Minibinder substitutions against a Corallococcus pentapeptide repeat-containing protein

Target sequence: MDRSALIERWSSPLGAACLDEIIASLVARDWKWVDVVRSMPGSDSVPYGLDMRGVRIVGGNLSGADLTGVWLDHAVLDGALIAGVRLGGGRLLAASLVGVIATDAVFHGVNARGAILEGGVFSRSDMSSIDLEGASLRGAKLDGVDLSRANLQGVDYSGADFSGANLRYSVRDWGRPDDE

Starting binder, the first baseline: MTLEDVAKMTADEFIELYEDYGIKKFEFDPDMSFEEKGARIMMIKVEAYKIYKELKKLAKKSGGKKGKK

Here is the predicted structure of the unmutated complex.
Amino acid sequence: MDRSALIERWSSPLGAACLDEIIASLVARDWKWVDVVRSMPGSDSVPYGLDMRGVRIVGGNLSGADLTGVWLDHAVLDGALIAGVRLGGGRLLAASLVGVIATDAVFHGVNARGAILEGGVFSRSDMSSIDLEGASLRGAKLDGVDLSRANLQGVDYSGADFSGANLRYSVRDWGRPDDE
Amino acid sequence: MTLEDVAKMTADEFIELYEDYGIKKFEFDPDMSFEEKGARIMMIKVEAYKIYKELKKLAKKSGGKKGKK
């Protein structure tokens, strides 16, 4: 299923209703959303059908949501409130998280290659072992973030705030490590 | 854990306890990718939720005659 099809499946009357159901379920913490995502066209190509690729949740409030292992490739979460969200082991391939509030979130081991995190607030988040190759962090707040073992090759970090970030054992093509 | 204990729990509380048990029971291969590990952890949580719903039904059935008082 190509990128356009992944996005368009959520725009049909059925797809839009599914997305509404998923969001309501995530807010209610009733876990019904899992069966809904597993029913989406193309979900059989995602491990355990945890398929949210191409969703558009602009400005929504999903703070504290547990999305561990979920695939969000090509998703648009711009301006969303996702403080404390758990995404560990998931995917954000080429996703847009412009201007999100994602403080104290868990992105451990996420594949976020090519993701757009511009202007986002990720303060104190766990990004250990994240793959951000080719991502944009322009103007992002990454103060106190754990980026240990991260892949930061090809990252655009113009104007990003790394105050107090843990960059030990990260792979990057800019600057020297925090440790001599 | 008793049906009475489950009757007092939220789904999130039960899932957290079950996840701890499920992770200890299933050895994760140290070479397993983060992606595979994440998906397996979520499926443990989904299984826990299904069990929780069934146990809540049983608790409500056994305690429902008393629980309204």

All structures and outcomes here are computed predictions, and none has been tested experimentally.

Round 1. The substitutions are p.Ala39Gly and p.Lys50Gln, both in binder helix 3. Ala39 rests against target Tyr48, while Lys50 has no stable partner. The pair appears to improve predicted binding greatly and becomes the baseline. Gly39 only grazes target Tyr48, Gly49 and Gly69, and Gln50 hydrogen-bonds to target Asp35. Binder Met43 shifts from target Tyr48 to Gly49, and binder Glu36 and Val46 gain packing on target Tyr48 and Arg38 respectively, although binder Asp12 loses its salt bridge to target Arg29. Removing the methyl group may let the helix settle closer, but this round cannot divide the credit.

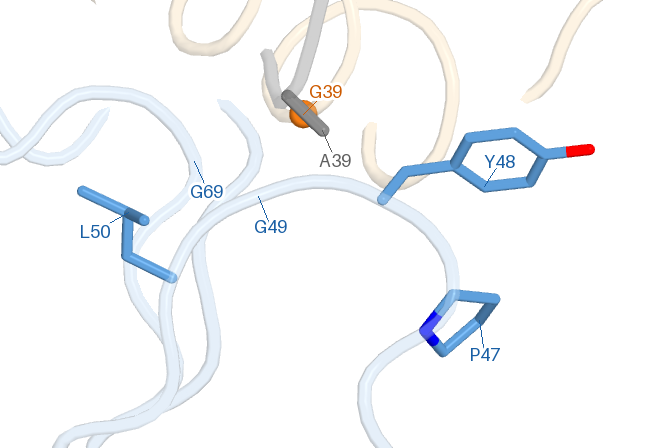
Binder p.Ala39Gly near target Tyr48, Gly49 and Gly69, with the old side chain gray, the new one orange and target residues blue. Only one of the repeated predictions is pictured each time, with dashes for its possible hydrogen bonds; the text counts only contacts that most of the models share.

Round 2. Here p.Asp12Leu accompanies p.Phe34Tyr. Asp12, in helix 2, hydrogen-bonds to target Trp31; Phe34, in helix 3, lies against target His108, Gly109 and Ser129. The predicted binding verdict is unfavorable. Tyr34 keeps that packing and adds a hydrogen bond to Ser129, but Leu12 scarcely reaches target Arg29 and Trp31. Losing a polar partner for these residues may be the cost.

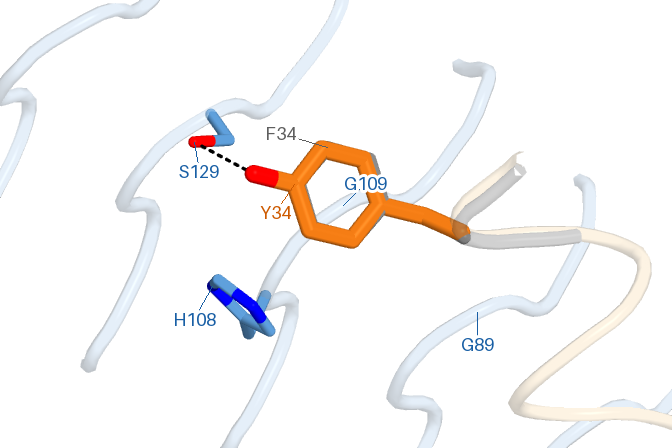
Binder p.Phe34Tyr near target His108, Gly109 and Ser129.

Round 3. This round combines p.Ile15Trp and p.Gly38His. Ile15, in helix 2, packs against target Trp31, and Gly38, in helix 3, skims target Thr68, Gly69, Gly88 and Gly89. The computed effect is unfavorable for binding, so the baseline stays. Trp15 still meets Trp31, and His38 presses on Thr68, Gly88 and Gly89. Binder Glu35 trades target Trp71 for Tyr48, and binder Ile41 and Met42 lose target Thr68 and Trp31 respectively. Despite a new backbone hydrogen bond from binder Gly39 to target Gly49, the added bulk seems to disturb the fit.

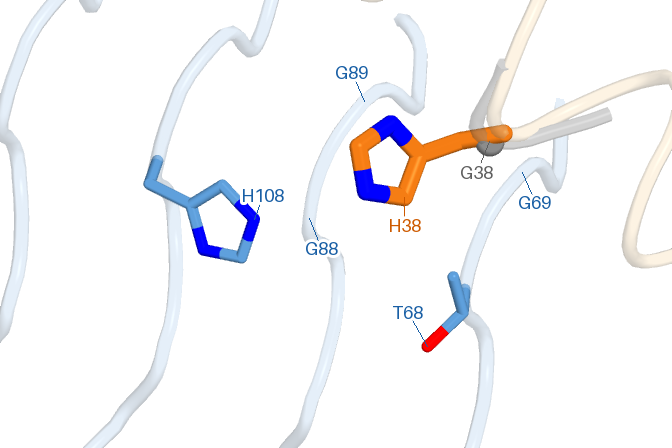
Binder p.Gly38His near target Thr68, Gly69, Gly88 and Gly89.

Round 4. Now p.Phe34Tyr stands alone, replacing the ring that lies on target His108, Gly109 and Ser129. It appears to have no effect on predicted binding and is not kept. The hydroxyl again bonds to Ser129, perhaps only repaying the cost of leaving water. This points to Leu12 as the likelier liability in round 2.

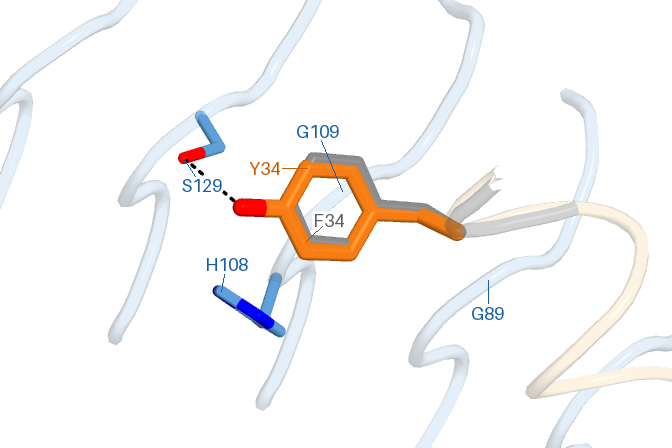
Binder p.Phe34Tyr beside target Gly89, His108, Gly109 and Ser129.

Round 5. The substitution p.Asp12Glu lengthens the acidic side chain that hydrogen-bonds to target Trp31. The predicted binding verdict is favorable, and this becomes the baseline. Glu12 packs against target Arg29 and forms a salt bridge with it. The extra methylene probably brings the carboxylate within comfortable reach of the positive charge.

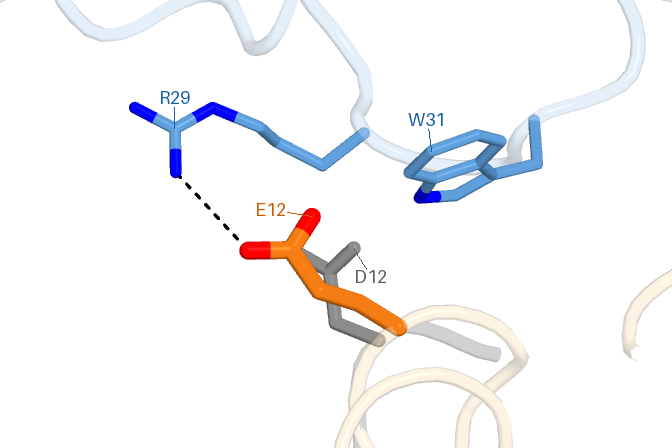
Binder p.Asp12Glu near target Arg29 and Trp31.

Round 6. The substitutions are p.Ala11Ser and p.Met32Leu. Ala11, in helix 2, touches target Trp31, while Met32 sits in a binder loop without lasting target contact. The computed effect is strongly unfavorable for binding. Ser11 exchanges that packing for a hydrogen bond to the Trp31 backbone, and Leu32 stays off the target. These contacts do not explain so large a drop.

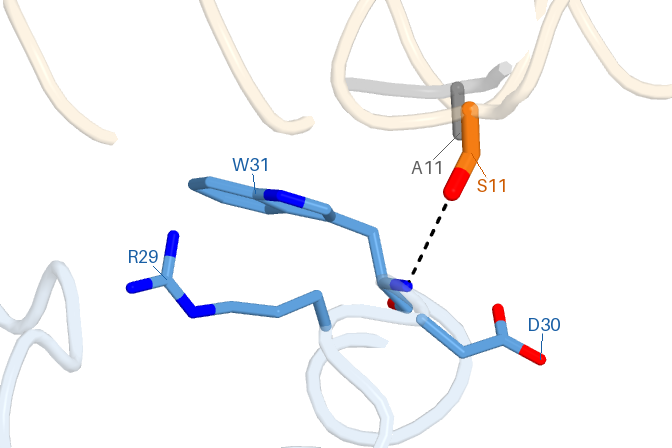
Binder p.Ala11Ser near target Arg29, Asp30 and Trp31.

Round 7. Taken alone, p.Ala11Ser adds a hydroxyl to the methyl group touching target Trp31. It appears to impair predicted binding and is dropped. Ser11 both packs on Trp31 and bonds to its backbone, so the extra hydrogen bond evidently brings no net gain. The loss is smaller than in round 6, suggesting that Leu32 contributes there.

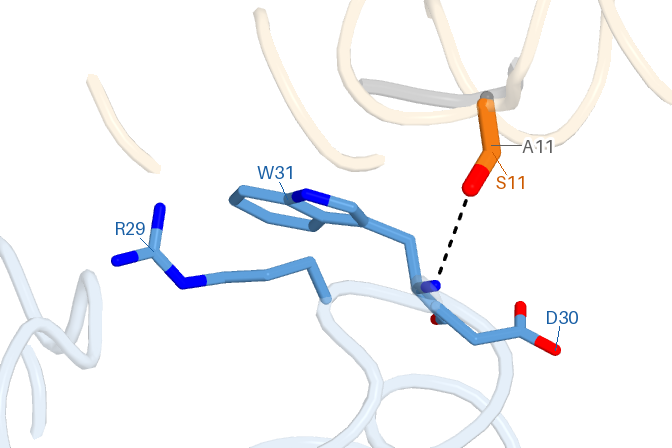
Binder p.Ala11Ser beside target Arg29, Asp30 and Trp31.

Round 8. The substitution p.Lys69Asn alters the binder's last residue, which has no stable target partner. The predicted binding verdict is neutral, and the baseline stays. Asn69 also makes no lasting contact, which probably accounts for the indifference, although binder Met42 picks up packing on target Asp66.

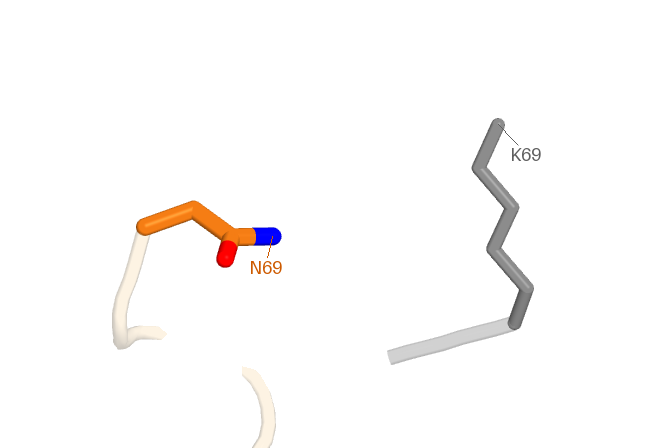
Binder p.Lys69Asn, with the old binder laid onto the new pose and no target residue close enough to draw.

Round 9. This round pairs p.Met42Tyr with p.Val46Ile in helix 3. Met42 nestles among target Trp31, Trp33, Leu50, Leu67 and Thr68, and Val46 meets target Val34, Arg38 and Leu50. The computed effect is strongly unfavorable for binding. The variant cannot be placed reliably, so its contacts are unknown. A rigid ring replacing flexible methionine, a larger neighbor, or both may overfill this mostly hydrophobic patch.

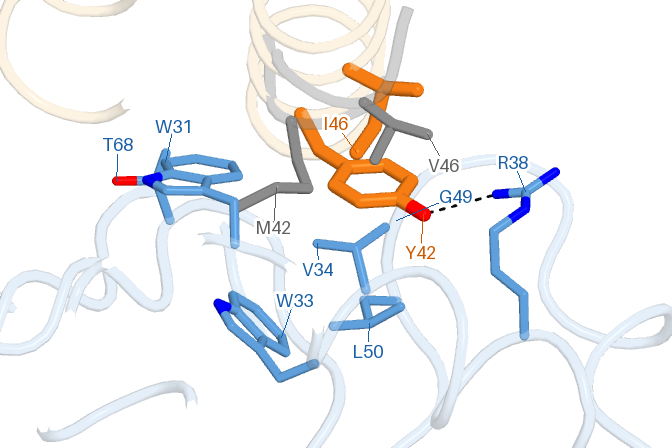
Binder p.Met42Tyr and p.Val46Ile near target Trp31, Trp33, Val34 and Leu50.

Round 10. The substitution p.Phe34Tyr returns on the Glu12 baseline, where Phe34 still covers target His108, Gly109 and Ser129. It appears to leave predicted binding unchanged and is not adopted. Tyr34 preserves the packing and bonds to Ser129, suggesting that the shared ring is what counts.

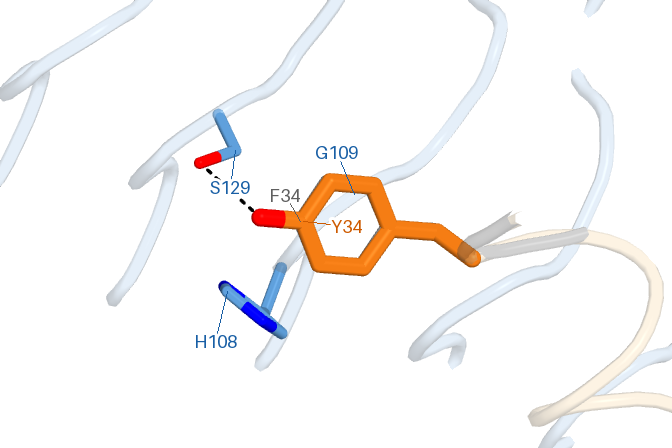
Binder p.Phe34Tyr against target His108, Gly109 and Ser129.

Round 11. The substitution p.Glu16Asn removes a charge from helix 2, at a position with no persistent target contact. The predicted binding verdict is neutral, leaving the baseline in place. Asn16 finds no partner either, so this charge seems to matter little.

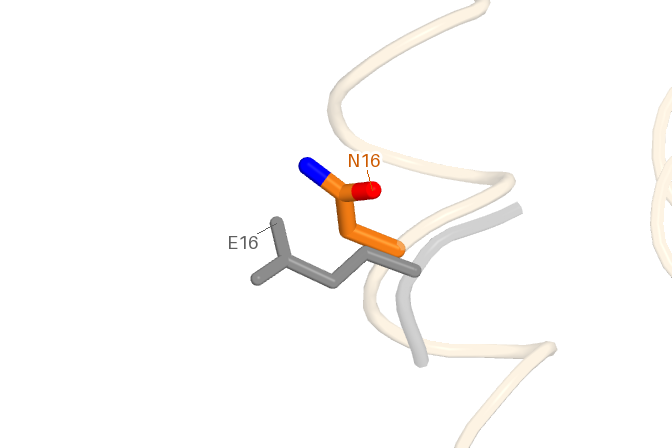
Binder p.Glu16Asn, with no target residue near enough to show.

Round 12. The substitutions are p.Glu35Met and p.Tyr49Arg, both in helix 3. Glu35 packs on target Trp71 and Arg91 and forms a salt bridge with the latter; Tyr49 lies on target Trp31, Lys32 and Val34. The computed effect is strongly unfavorable for binding, and no trustworthy placement emerges. Methionine cannot keep the salt bridge, and arginine replaces an aromatic ring with a positive charge near target Lys32. Either could be responsible.

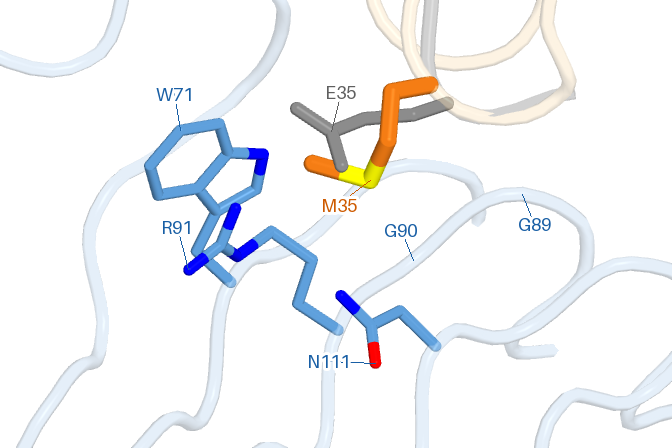
Binder p.Glu35Met near target Trp71 and Arg91, with the variant laid onto the earlier design's pose.

Round 13. The substitution p.Leu58Glu puts a charge late in helix 3, where Leu58 has no regular target contact. It appears to impair predicted binding and is discarded. Glu58 also stays clear of the target, so the contacts offer no explanation. The leucine may support the binder's own fold.

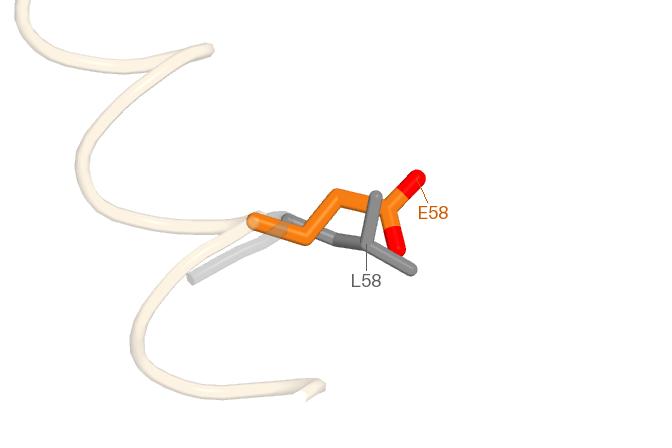
Binder p.Leu58Glu, with no target residue within drawing range.

Round 14. The substitution p.Gly39Ala restores the original methyl group where Gly39 grazes target Tyr48, Gly49 and Gly69. The predicted binding verdict is strongly unfavorable, so glycine stays. Ala39 only brushes target Pro47 and Gly69. Binder Met43 returns from target Gly49 to Tyr48, and binder Glu36 and Val46 lose the packing gained in round 1. Since Gln50 remains, this isolates Gly39 as important, probably because it permits a close approach.

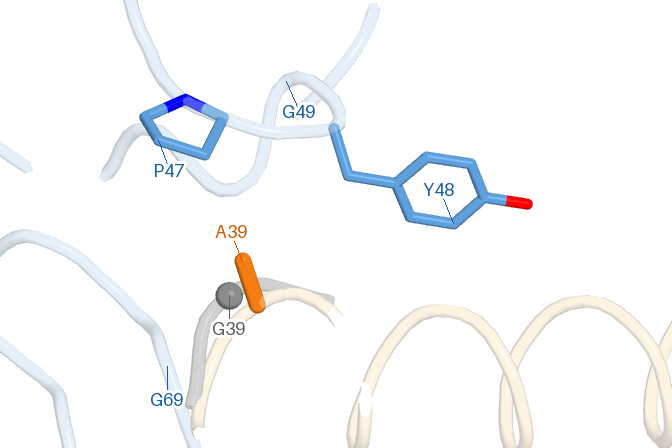
Binder p.Gly39Ala near target Pro47, Tyr48, Gly49 and Gly69.

Round 15. Here p.Phe34Tyr joins p.Lys69Asn. Phe34 rests on target His108, Gly109 and Ser129, while Lys69 has no settled partner. The computed effect is neutral for binding, and neither is kept. Tyr34 adds its usual bond to Ser129 and Asn69 remains unengaged, matching their separate rounds.

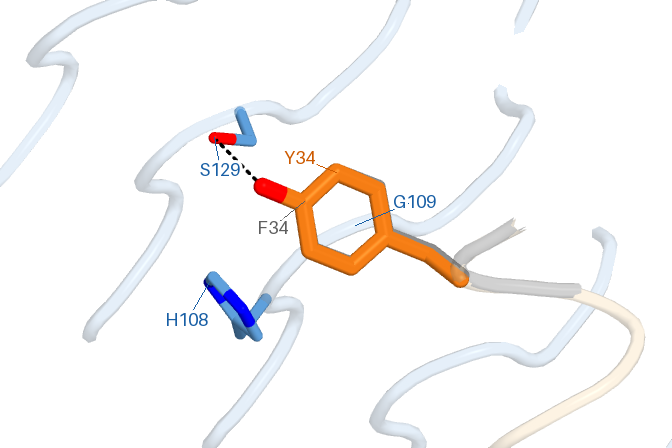
Binder p.Phe34Tyr next to target His108, Gly109 and Ser129.

Round 16. This round combines p.Ala11Ser and p.Leu17Tyr in helix 2. Ala11 touches target Trp31, and Leu17 has no stable target contact. The pair appears to have no effect on predicted binding, and the baseline stays. Ser11 behaves as in round 7, Tyr17 stays off the target, and binder Tyr49 gains packing on target Asp35. Tyr17 may indirectly offset the serine's cost, though it is not tested alone.

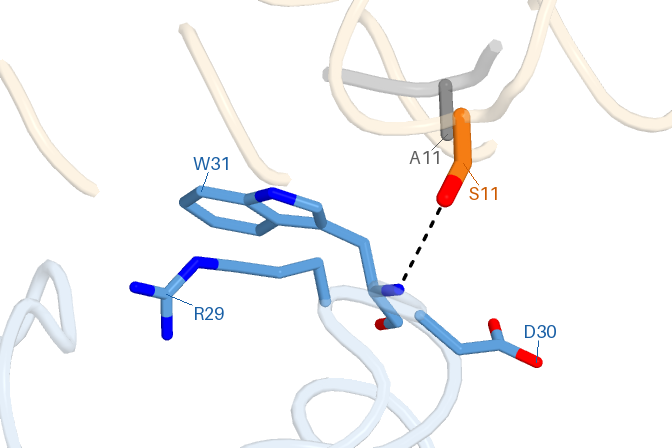
Binder p.Ala11Ser next to target Arg29, Asp30 and Trp31.

Round 17. The substitution p.Gly38Arg places a long, charged side chain where the binder skims target Thr68, Gly69, Gly88 and Gly89. The predicted binding verdict is strongly unfavorable. No dependable model of the complex results. Together with the histidine in round 3, this suggests there is little room against these target loops.

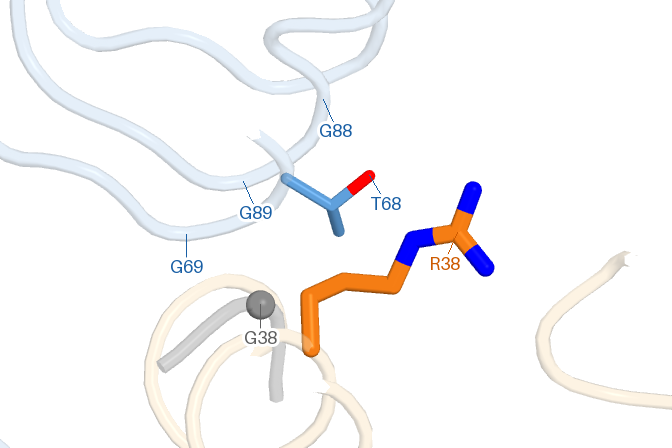
Binder p.Gly38Arg near target Thr68, Gly69, Gly88 and Gly89.

Round 18. The substitutions are p.Glu36Met and p.Tyr49Trp. Glu36 leans on target Tyr48, and Tyr49 on target Trp31, Lys32 and Val34. The computed effect is unfavorable for binding. Met36 still meets Tyr48. Trp49 packs on target Trp31, Lys32 and Asp35 and hydrogen-bonds to Asp35 and the Trp31 backbone, but leaves Val34. Binder Ala11 and Met42 also lose target Trp31 and Leu67 respectively. The larger ring may displace its neighbors, although Met36 could share the blame.

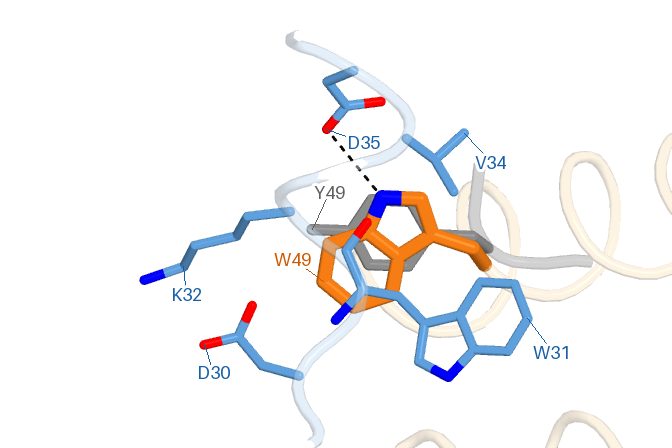
Binder p.Tyr49Trp near target Trp31, Lys32, Val34 and Asp35.

The best design is the round 5 baseline, carrying p.Asp12Glu, p.Ala39Gly and p.Lys50Gln. Its interface is modelled with confidence, and it is predicted to bind far better than the starting binder.

Final sequence: MTLEDVAKMTAEEFIELYEDYGIKKFEFDPDMSFEEKGGRIMMIKVEAYQIYKELKKLAKKSGGKKGKK

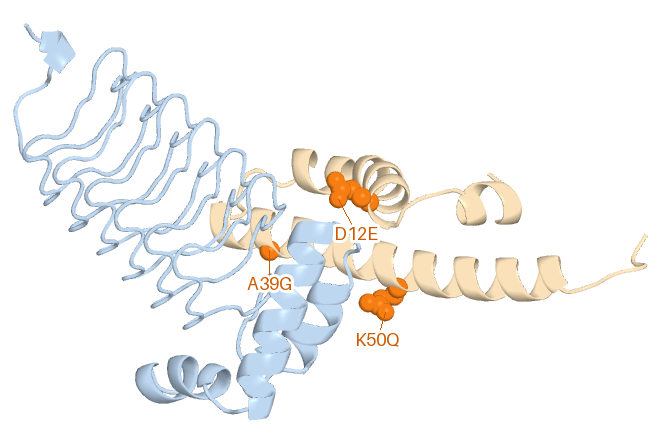
The whole final complex, with the target pale blue, the binder pale orange and side chains that differ from the start as orange spheres.

Against this target, the predictions favor a closely seated helix 3, with glycine at binder positions 38 and 39 facing the target's loops. Binder Met42 and Val46 supply nonpolar packing around target Trp33, Val34 and Leu50, while binder Ala11, Ile15 and Tyr49 surround target Trp31. At binder position 34, either phenylalanine or tyrosine suits the surface around target His108.

The favored design also pairs charges: binder Glu12 with target Arg29, binder Glu35 with target Arg91, binder Lys45 with target Asp66, and binder Lys53 with target Asp35, which also hydrogen-bonds to binder Gln50. Of these, only Glu12 is supported by a substitution made alone.

The predictions argue against alanine at binder position 39, bulk at 38 and a negative charge at 58. Less certainly, because the substitutions come in pairs, they disfavor enlarging 42 and 46 or replacing Glu35 and Tyr49. Extra hydrogen bonds from 11 or 34 bring no predicted gain, so preserving the close fit takes priority over adding contacts.